The residue that gives this site its character is a tryptophan on one of the target's helices, a broad aromatic surface with acidic and basic side chains close by. The target is an EthD domain-containing protein from bacteria, and the chain shown may be one domain of a larger protein. The binder is an antibody Fv, a paired VH and VL. Every structure and every binding result described here was computed by a model; none was measured in a laboratory.

Target: MITFTFVRKREGWSDEDFFRRWAEHTRDFDLVDHPYITKNRLLLIQGDTPYVGIAENHWPDAESLAATAAFYRETERGRAHWADLEQFMDIEGSPTVVAAREADVGPDGIVERLLLPTPPAAGSRDDGGA

Starting design: VH: EVQLVESGGGLVQPKGSLKLSCAASGFTFSKRWMNWVRQAPGKGLEWVARILNSDHFHVTYYADSVKDRFTISRDDSQSMLYLQMNNLKTEDTAMYYCVRHNGDYWGQGTSVTVSS VL: DIQMTQSPASLSASVGETVTITCRASGNIHNMLAWFQQKQGKSPQLLVYNANILADGVPSRFSGSGSGTQYSLKINSLQPEDFGSYYCQHDTSMQSTFGGGTKLEIK

Here is the predicted structure of the unmutated complex.
Amino acid sequence: MITFTFVRKREGWSDEDFFRRWAEHTRDFDLVDHPYITKNRLLLIQGDTPYVGIAENHWPDAESLAATAAFYRETERGRAHWADLEQFMDIEGSPTVVAAREADVGPDGIVERLLLPTPPAAGSRDDGGA
Amino acid sequence: EVQLVESGGGLVQPKGSLKLSCAASGFTFSKRWMNWVRQAPGKGLEWVARILNSDHFHVTYYADSVKDRFTISRDDSQSMLYLQMNNLKTEDTAMYYCVRHNGDYWGQGTSVTVSS
Amino acid sequence: DIQMTQSPASLSASVGETVTITCRASGNIHNMLAWFQQKQGKSPQLLVYNANILADGVPSRFSGSGSGTQYSLKINSLQPEDFGSYYCQHDTSMQSTFGGGTKLEIK
């Protein structure tokens, strides 16, 4: 499973200082607290966009990703992880998307891979807590 | 134009229940964190509850004073925010505001009176 | 949990004066602080966010400052429409706490 987070920085950070702080957070929190992440890449981006960067993360399954909500809410370490993140990131304004399909495209062919199962019917996911 | 319109307030007896609603319009509701904030008559503001957006799995947070009695929820397809209030107490008497994070838009409020 | 101590609880001032309202946090809140104005019988309105950034449409006579545990709202050259109640708020993703409020009354 592959996620992309489109990252907005909090006001008052230069892009260079933000990227360094973000990389330190990834090293000290994300890679420590989410050992199931098999690949991490941080991209500082340019262009006419509100986003300063993109985080790419590879997860073993949807359960590992979904468990992060309970970790942040219910554990002392998870609360500290989230509190560190919000010092430099605009969390509300930084959406995460999940890649549904990928393709390798070359002059000799196209290889597609489905990355997600079929999503559940609308409204089957309840906000019962996590 | 952003609008938040609360409804469902009223008079209720102690230990009763009430459900508040907030109709949101003028923005992409599913991307925004939402709050309930209350104000007792003649008193200050008190944060009640928050629900995060769909990207953060609609995770909820509560003030200690309402934890286990109140439930915040949302319906992103209808742009609705809710507050289910159970086991109501006289100290829950307040104006209840629907508030978009980070407080840039407030509804007009809906009044809740808990009285025996 | 972070506690917010707002002072003064009430303040009397004349039109044209400059006033300062303060909030103290029990721990470092990293500029995650907002200021609100509430006029009698109305919903609160955002004045300042991130400690020092004015919300859209807020007059420049309002300013926020501070860092760490100490924050202030300054109102220069008070106008008749500035009288009412003021609240600070520490606002994180997981918790939110308002200060006790300051009633600003005309002298």

Binder residues carry the prefix H: or L: for the heavy or light chain, and numbering runs sequentially along each chain. Residues without a prefix belong to the target.

The tryptophan is Trp82. Around it lie Ala69, Tyr72, Arg73, Arg79 and Glu86 on the helices, Arg10, Glu11, Ile91, Glu92 and Pro95 in loops, and Thr96 in a strand. In the starting model, H:Arg32 paired its charge with Glu92, and H:Trp33 lay against Ile91 and Glu92. H:His56 and L:Met94 both packed on Trp82, while L:Ser93 hydrogen-bonded to Trp82 and Glu86. L:His30 and L:Asn50 reached Arg10, and L:Tyr49 and L:Ile53 met Glu11. This design was the first reference.

Trial 1 combined H:F57G/L:N31A/L:S93G, one substitution in CDR-H2 and two in the light-chain loops. The variant ranked far worse, so the reference stayed. L:Ser93 had been the busiest of the three, bonding to Trp82 and Glu86, while H:Phe57 only grazed Asp127 and L:Asn31 only grazed Arg10. The model settled on no reliable placement for the variant. Loss of the serine's polar side chain may have contributed, but the three changes cannot be separated.

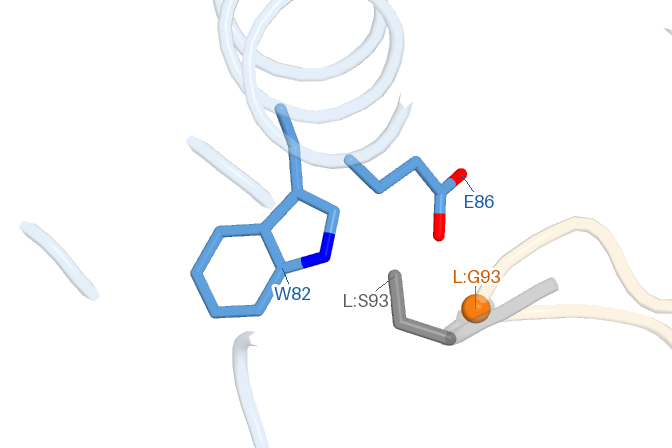
L:S93G laid onto the earlier design's pose, with the old side chain in gray, the new residue in orange and the target's Trp82 and Glu86 in blue. These views use one predicted model apiece and draw its polar contacts as dashes; some don't hold up in repeat predictions, and the text doesn't count them.

Trial 2 made three substitutions in CDR-H2, H:I51M/H:S54T/H:D55F. It too was predicted to impair binding severely, and the reference was kept. H:Ile51 and H:Ser54 had no steady contact with the target, and H:Asp55 only brushed Pro95. No dependable pose emerged for the new side chains. Exchanging a small charged residue for a large aromatic one at H:55 was the most drastic change in character, though its share of the loss is unknown.

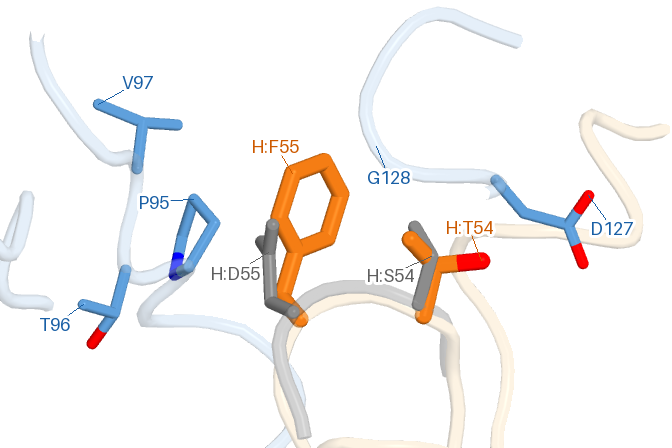
H:D55F and H:S54T near the target's Pro95, Thr96, Val97, Asp127 and Gly128.

Trial 3 tested a single substitution, H:R32A in CDR-H1. The variant ranked worse, and the arginine stayed in the reference. H:Arg32 had packed on Glu92 and formed a salt bridge with it; the alanine was not placed reliably. Because nothing else changed, the loss can be assigned to this position. The likely reason is that alanine has no charge to offer Glu92.

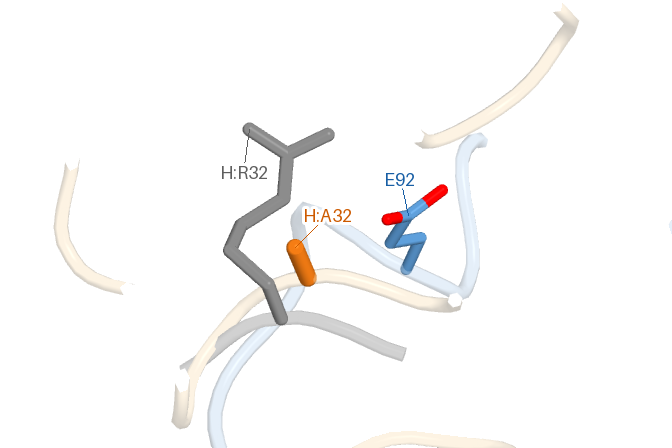
H:R32A beside the target's Glu92.

Trial 4 joined H:K31H in CDR-H1 to two CDR-H2 changes, H:D55N/H:H56N. This combination was predicted to improve binding, and all three substitutions passed into the new reference. H:Asn55 now packed on Pro95, and its side chain hydrogen-bonded to the backbone of Thr96. There was a cost: H:Asn56 only grazed Trp82 and Ile91, where the histidine had packed, and L:Met94 lost its contact with Trp82. H:31 merely brushed Glu92 before and after. The neutral amide at H:55 may have suited this spot better than a carboxylate, but the trial did not isolate it.

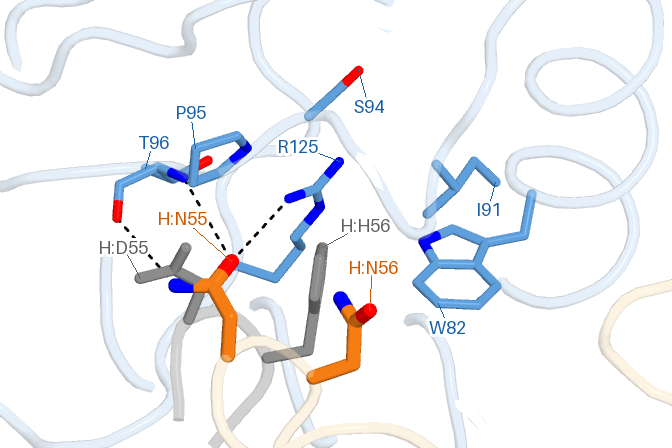
H:D55N and H:H56N near the target's Trp82, Ile91, Ser94, Pro95, Thr96 and Arg125.

Trial 5 changed the same stretch again with H:N55D/H:N56Y, plus L:N31S in CDR-L1. The result ranked far worse than the reference, which was unchanged. H:Tyr56 did pack on Trp82 and Ile91, and H:Asp55 kept its bond to the Thr96 backbone but no longer packed on Pro95. Elsewhere, H:Asn53 lost a hydrogen bond to the Glu92 backbone, and both L:31 and L:Asn50 lost bonds to Arg10. The added aromatic contact apparently did not make up for those polar losses.

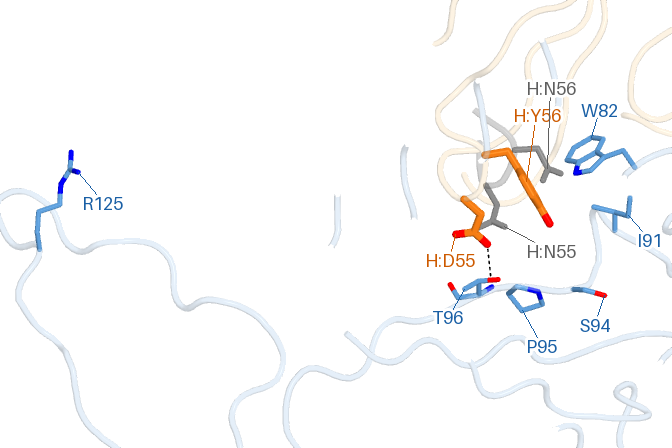
H:N55D and H:N56Y near the target's Trp82, Ile91, Ser94, Pro95, Thr96 and Arg125.

Trial 6 was the lone substitution L:M94Q in CDR-L3. Predicted binding was about the same, and the reference kept its methionine. The glutamine still packed on Arg79 and added a side-chain hydrogen bond to that residue's backbone, while L:Asn50 lost its bond to Arg10. Gain and loss may roughly have cancelled.

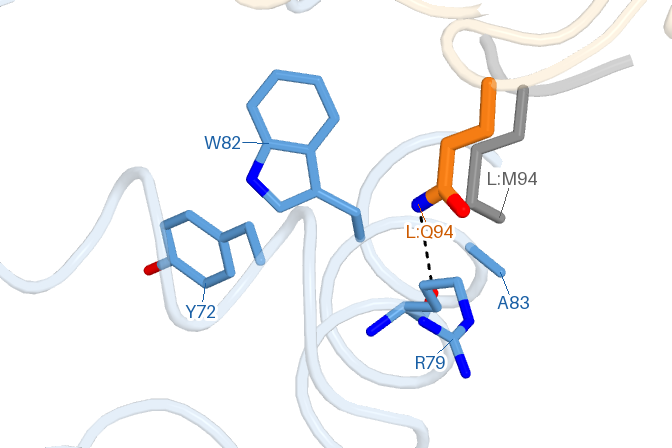
L:M94Q near the target's Tyr72, Arg79, Trp82 and Ala83.

Trial 7 replaced a histidine in CDR-H2 with tyrosine, H:H58Y. The variant ranked level with the reference, which was retained. Neither side chain touched the target steadily. H:Asn53 lost its bond to the Glu92 backbone, with no visible effect on the ranking.

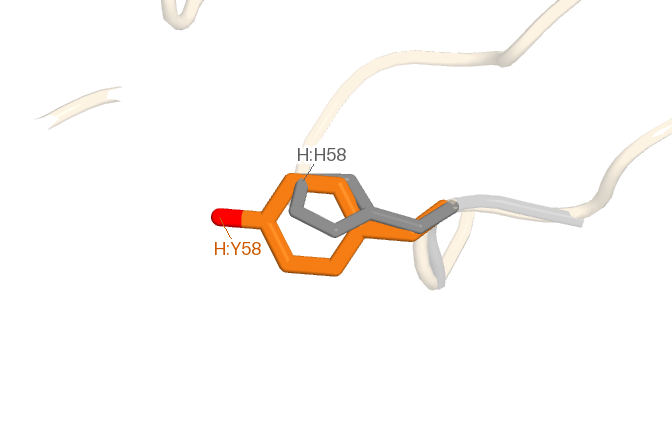
H:H58Y, with no target residue close enough to be drawn.

Trial 8 brought together three light-chain substitutions, L:M32L/L:T92P/L:M94Q. The set ranked better and became the new reference, all three changes included. L:Leu32 packed on Arg10 as well as Glu86, and L:Gln94 again bonded to the Arg79 backbone. H:Phe57 and H:Val59 now rested on Trp82, whereas L:Tyr49 lost its contacts with Glu11 and L:Asn50 its bond to Arg10. L:92 only brushed Glu86 in either form. Since L:M94Q alone had made no clear difference, the predicted gain probably came from the other two changes or from the combination.

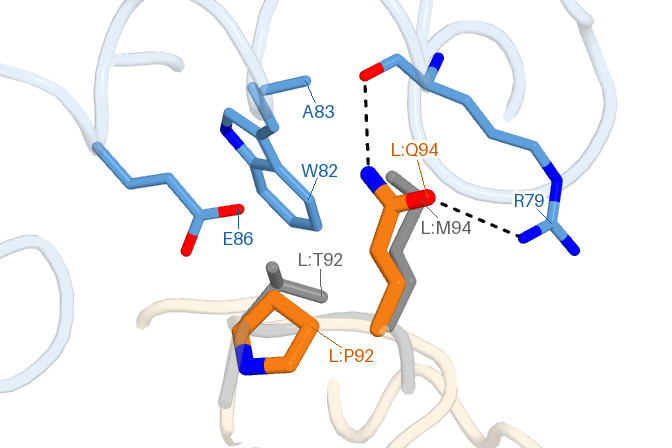
L:M94Q and L:T92P near the target's Arg79, Trp82, Ala83 and Glu86.

Trial 9 carried H:F57W/L:N50P/L:P92R, touching CDR-H2, CDR-L2 and CDR-L3. Binding was predicted to be greatly impaired, and the reference stood. L:Arg92 gained a salt bridge with Glu86, yet this did not rescue the variant. H:Trp57 kept its packing on Ala69, Tyr72 and Trp82 but lost Gly128 and Gly129. L:50 grazed Arg10 in both versions. The larger tryptophan may have fitted less well than phenylalanine, though the trial cannot prove it.

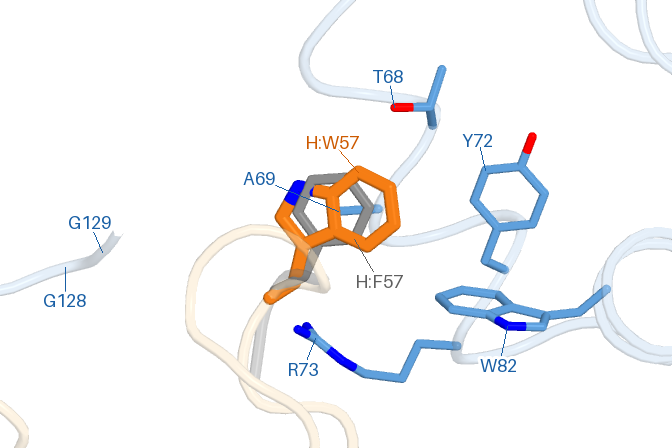
H:F57W among the target's Thr68, Ala69, Tyr72, Arg73, Trp82, Gly128 and Gly129.

Trial 10 returned to H:58 with a single substitution, H:H58F. This one ranked better, and the phenylalanine was carried into the reference. Neither the histidine nor the phenylalanine had a steady contact with the target, so the contacts do not explain the predicted gain.

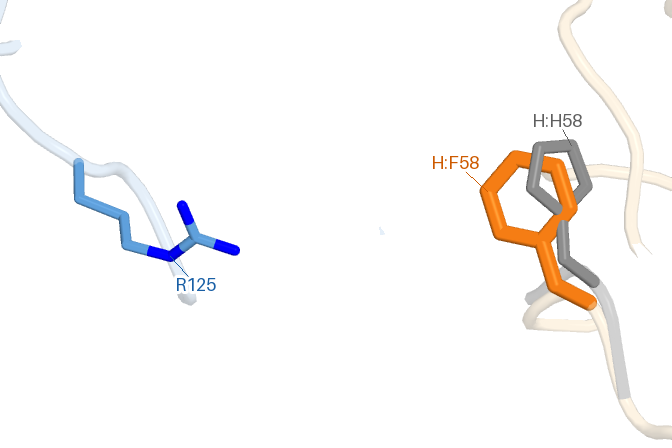
H:H58F, with the target's Arg125 nearby.

Trial 11 combined H:N55D/H:N102P/L:Q94E, in CDR-H2, CDR-H3 and CDR-L3. It ranked far worse, leaving the reference as it was. H:Asn55 had been held at Pro95 and Thr96, and L:Gln94 at Arg79; H:Asn102 had no steady contact to lose. None of the replacements was placed reliably. Two neutral amides had become negatively charged, which may have hurt, but the proline remained a possible culprit.

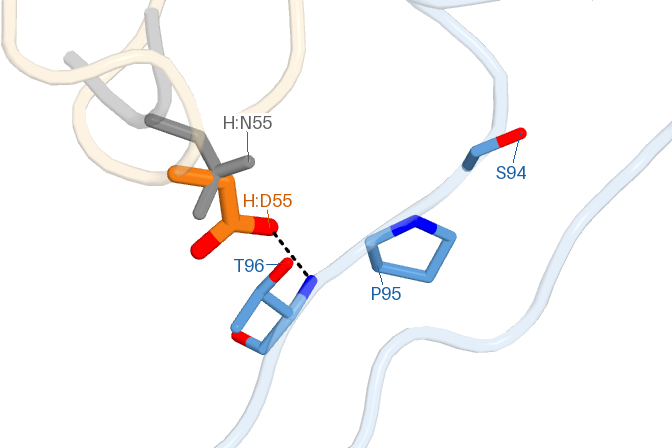
H:N55D near the target's Ser94, Pro95 and Thr96.

Trial 12 lengthened one CDR-L1 side chain through L:N31Q. No real change in binding was predicted, and the asparagine stayed. The hydrogen bond from this position to Arg10 came from the binder's backbone and survived the substitution, which probably explains the tolerance.

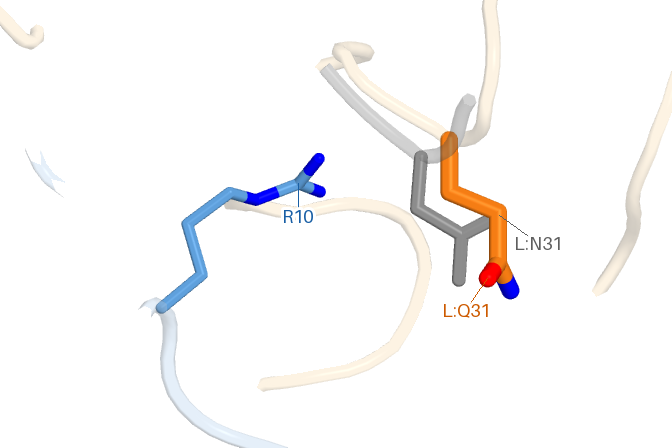
L:N31Q beside the target's Arg10.

Trial 13 paired H:N55D/L:Q94E with L:L32M, which restored the original methionine in CDR-L1. The variant was predicted to bind far worse than the reference, which did not change. The contacts at stake were those of H:Asn55 with Pro95 and Thr96, L:Leu32 with Arg10 and Glu86, and L:Gln94 with Arg79. Again no trustworthy pose was found. The added negative charges are a reasonable suspect, now without a proline change, but the lost leucine blurs the reading.

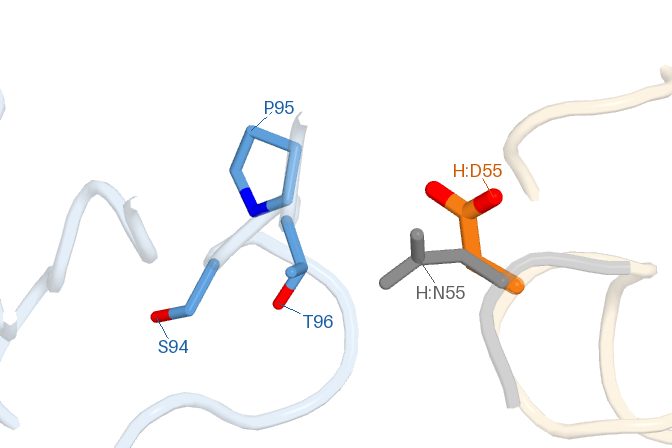
H:N55D near the target's Ser94, Pro95 and Thr96.

Trial 14 introduced H:N53D/H:N55F/L:Y49H, two substitutions in CDR-H2 and one in the light-chain framework. Predicted binding fell sharply, and the reference was retained. H:Phe55 packed on Pro95 and Val97 but gave up the bond to the Thr96 backbone. H:Phe57 lost its packing on Trp82, and the light grazes of H:53 on Glu92 and L:49 on Glu11 disappeared. Phenylalanine cannot replace the side-chain hydrogen bond of asparagine, which may be part of the reason.

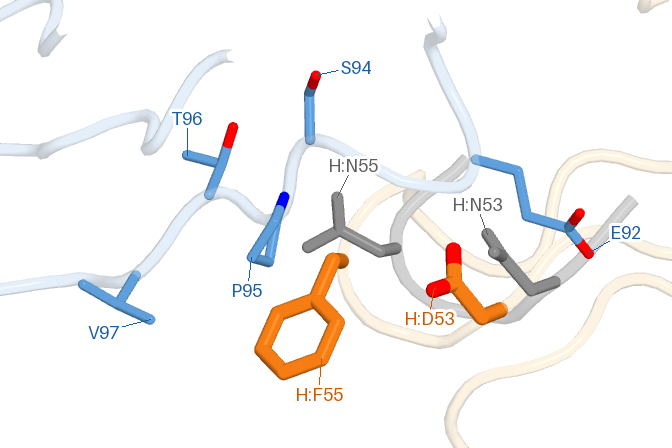
H:N55F and H:N53D near the target's Glu92, Ser94, Pro95, Thr96 and Val97.

Trial 15 tried H:S54E/L:N50D/L:S93N, spread over CDR-H2, CDR-L2 and CDR-L3. The variant ranked about the same, so the reference held. L:Asp50 turned a hydrogen bond with Arg10 into a salt bridge, and L:Asn93 kept the bonds to Glu86 while adding packing. H:Glu54 came to graze Asp126, and that meeting of like charges may have offset some of the benefit.

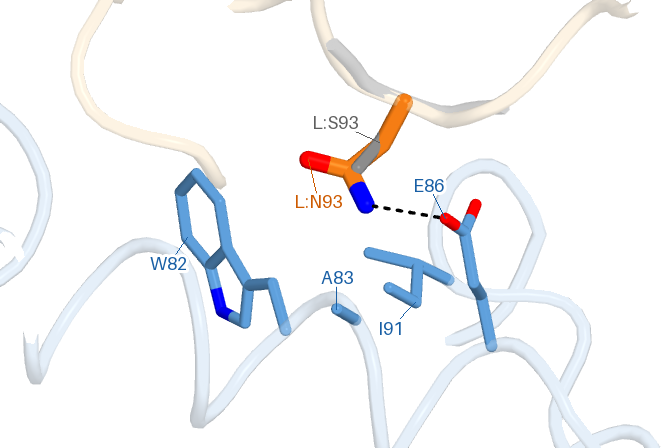
L:S93N near the target's Trp82, Ala83, Glu86 and Ile91.

The reference left standing was the design from trial 10. It differs from the start by H:K31H/H:D55N/H:H56N/H:H58F and L:M32L/L:T92P/L:M94Q, and it is predicted to rank far better than the starting design.

Final design: VH: EVQLVESGGGLVQPKGSLKLSCAASGFTFSHRWMNWVRQAPGKGLEWVARILNSNNFFVTYYADSVKDRFTISRDDSQSMLYLQMNNLKTEDTAMYYCVRHNGDYWGQGTSVTVSS VL: DIQMTQSPASLSASVGETVTITCRASGNIHNLLAWFQQKQGKSPQLLVYNANILADGVPSRFSGSGSGTQYSLKINSLQPEDFGSYYCQHDPSQQSTFGGGTKLEIK

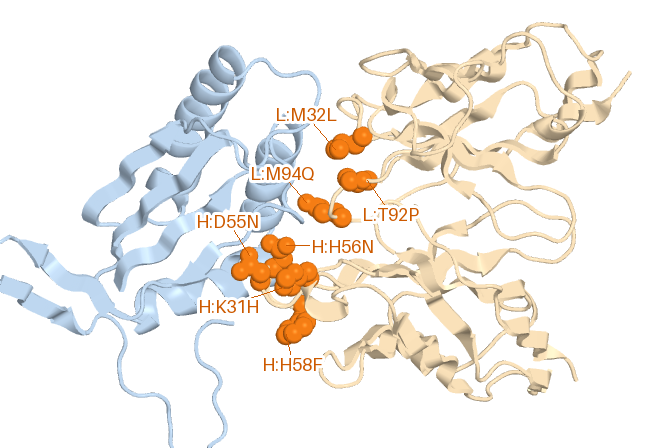
The whole final complex, with the target in pale blue, the binder in pale orange and the side chains that differ from the start shown as orange spheres.

For this target, the predictions favor a positive charge facing Glu92. H:Arg32 fills that role, and its removal was the clearest single loss. Beside it, H:Trp33 covers Ile91 and Glu92, though it was never varied.

At H:55 they favor asparagine, small, neutral and able to bond to the Thr96 backbone while packing on Pro95. Aspartate and phenylalanine there appeared only in variants that ranked far worse, apart from the aspartate of the starting design, but always with other changes.

Trp82 calls for nonpolar cover, supplied in the final model largely by H:Phe57, with H:Leu52 and H:Val59. Glycine and tryptophan at H:57 both featured in poor combinations, so phenylalanine is the safer choice. More aromatic surface is not automatically better, as H:Tyr56 suggests. Phenylalanine at H:58 is favored on ranking alone, for reasons the contacts do not show.

On the light chain, leucine at L:32 suits the stretch between Arg10 and Glu86, though its benefit was never isolated. L:Ser93 bonds to Glu86, and asparagine looked tolerable there. L:Gln94 holds the Arg79 backbone; glutamate in its place occurred only in failing combinations. Near Arg10, L:31 tolerates a longer amide, and L:50 is best kept polar: asparagine or aspartate seems acceptable, while proline came with a poor result.

The main things to avoid are losing the charge opposite Glu92, putting a negative charge at H:55 or L:94, and trading established polar contacts for bulk. The first rests on a single-substitution trial; the others are inferences from combined changes and would be worth testing one at a time.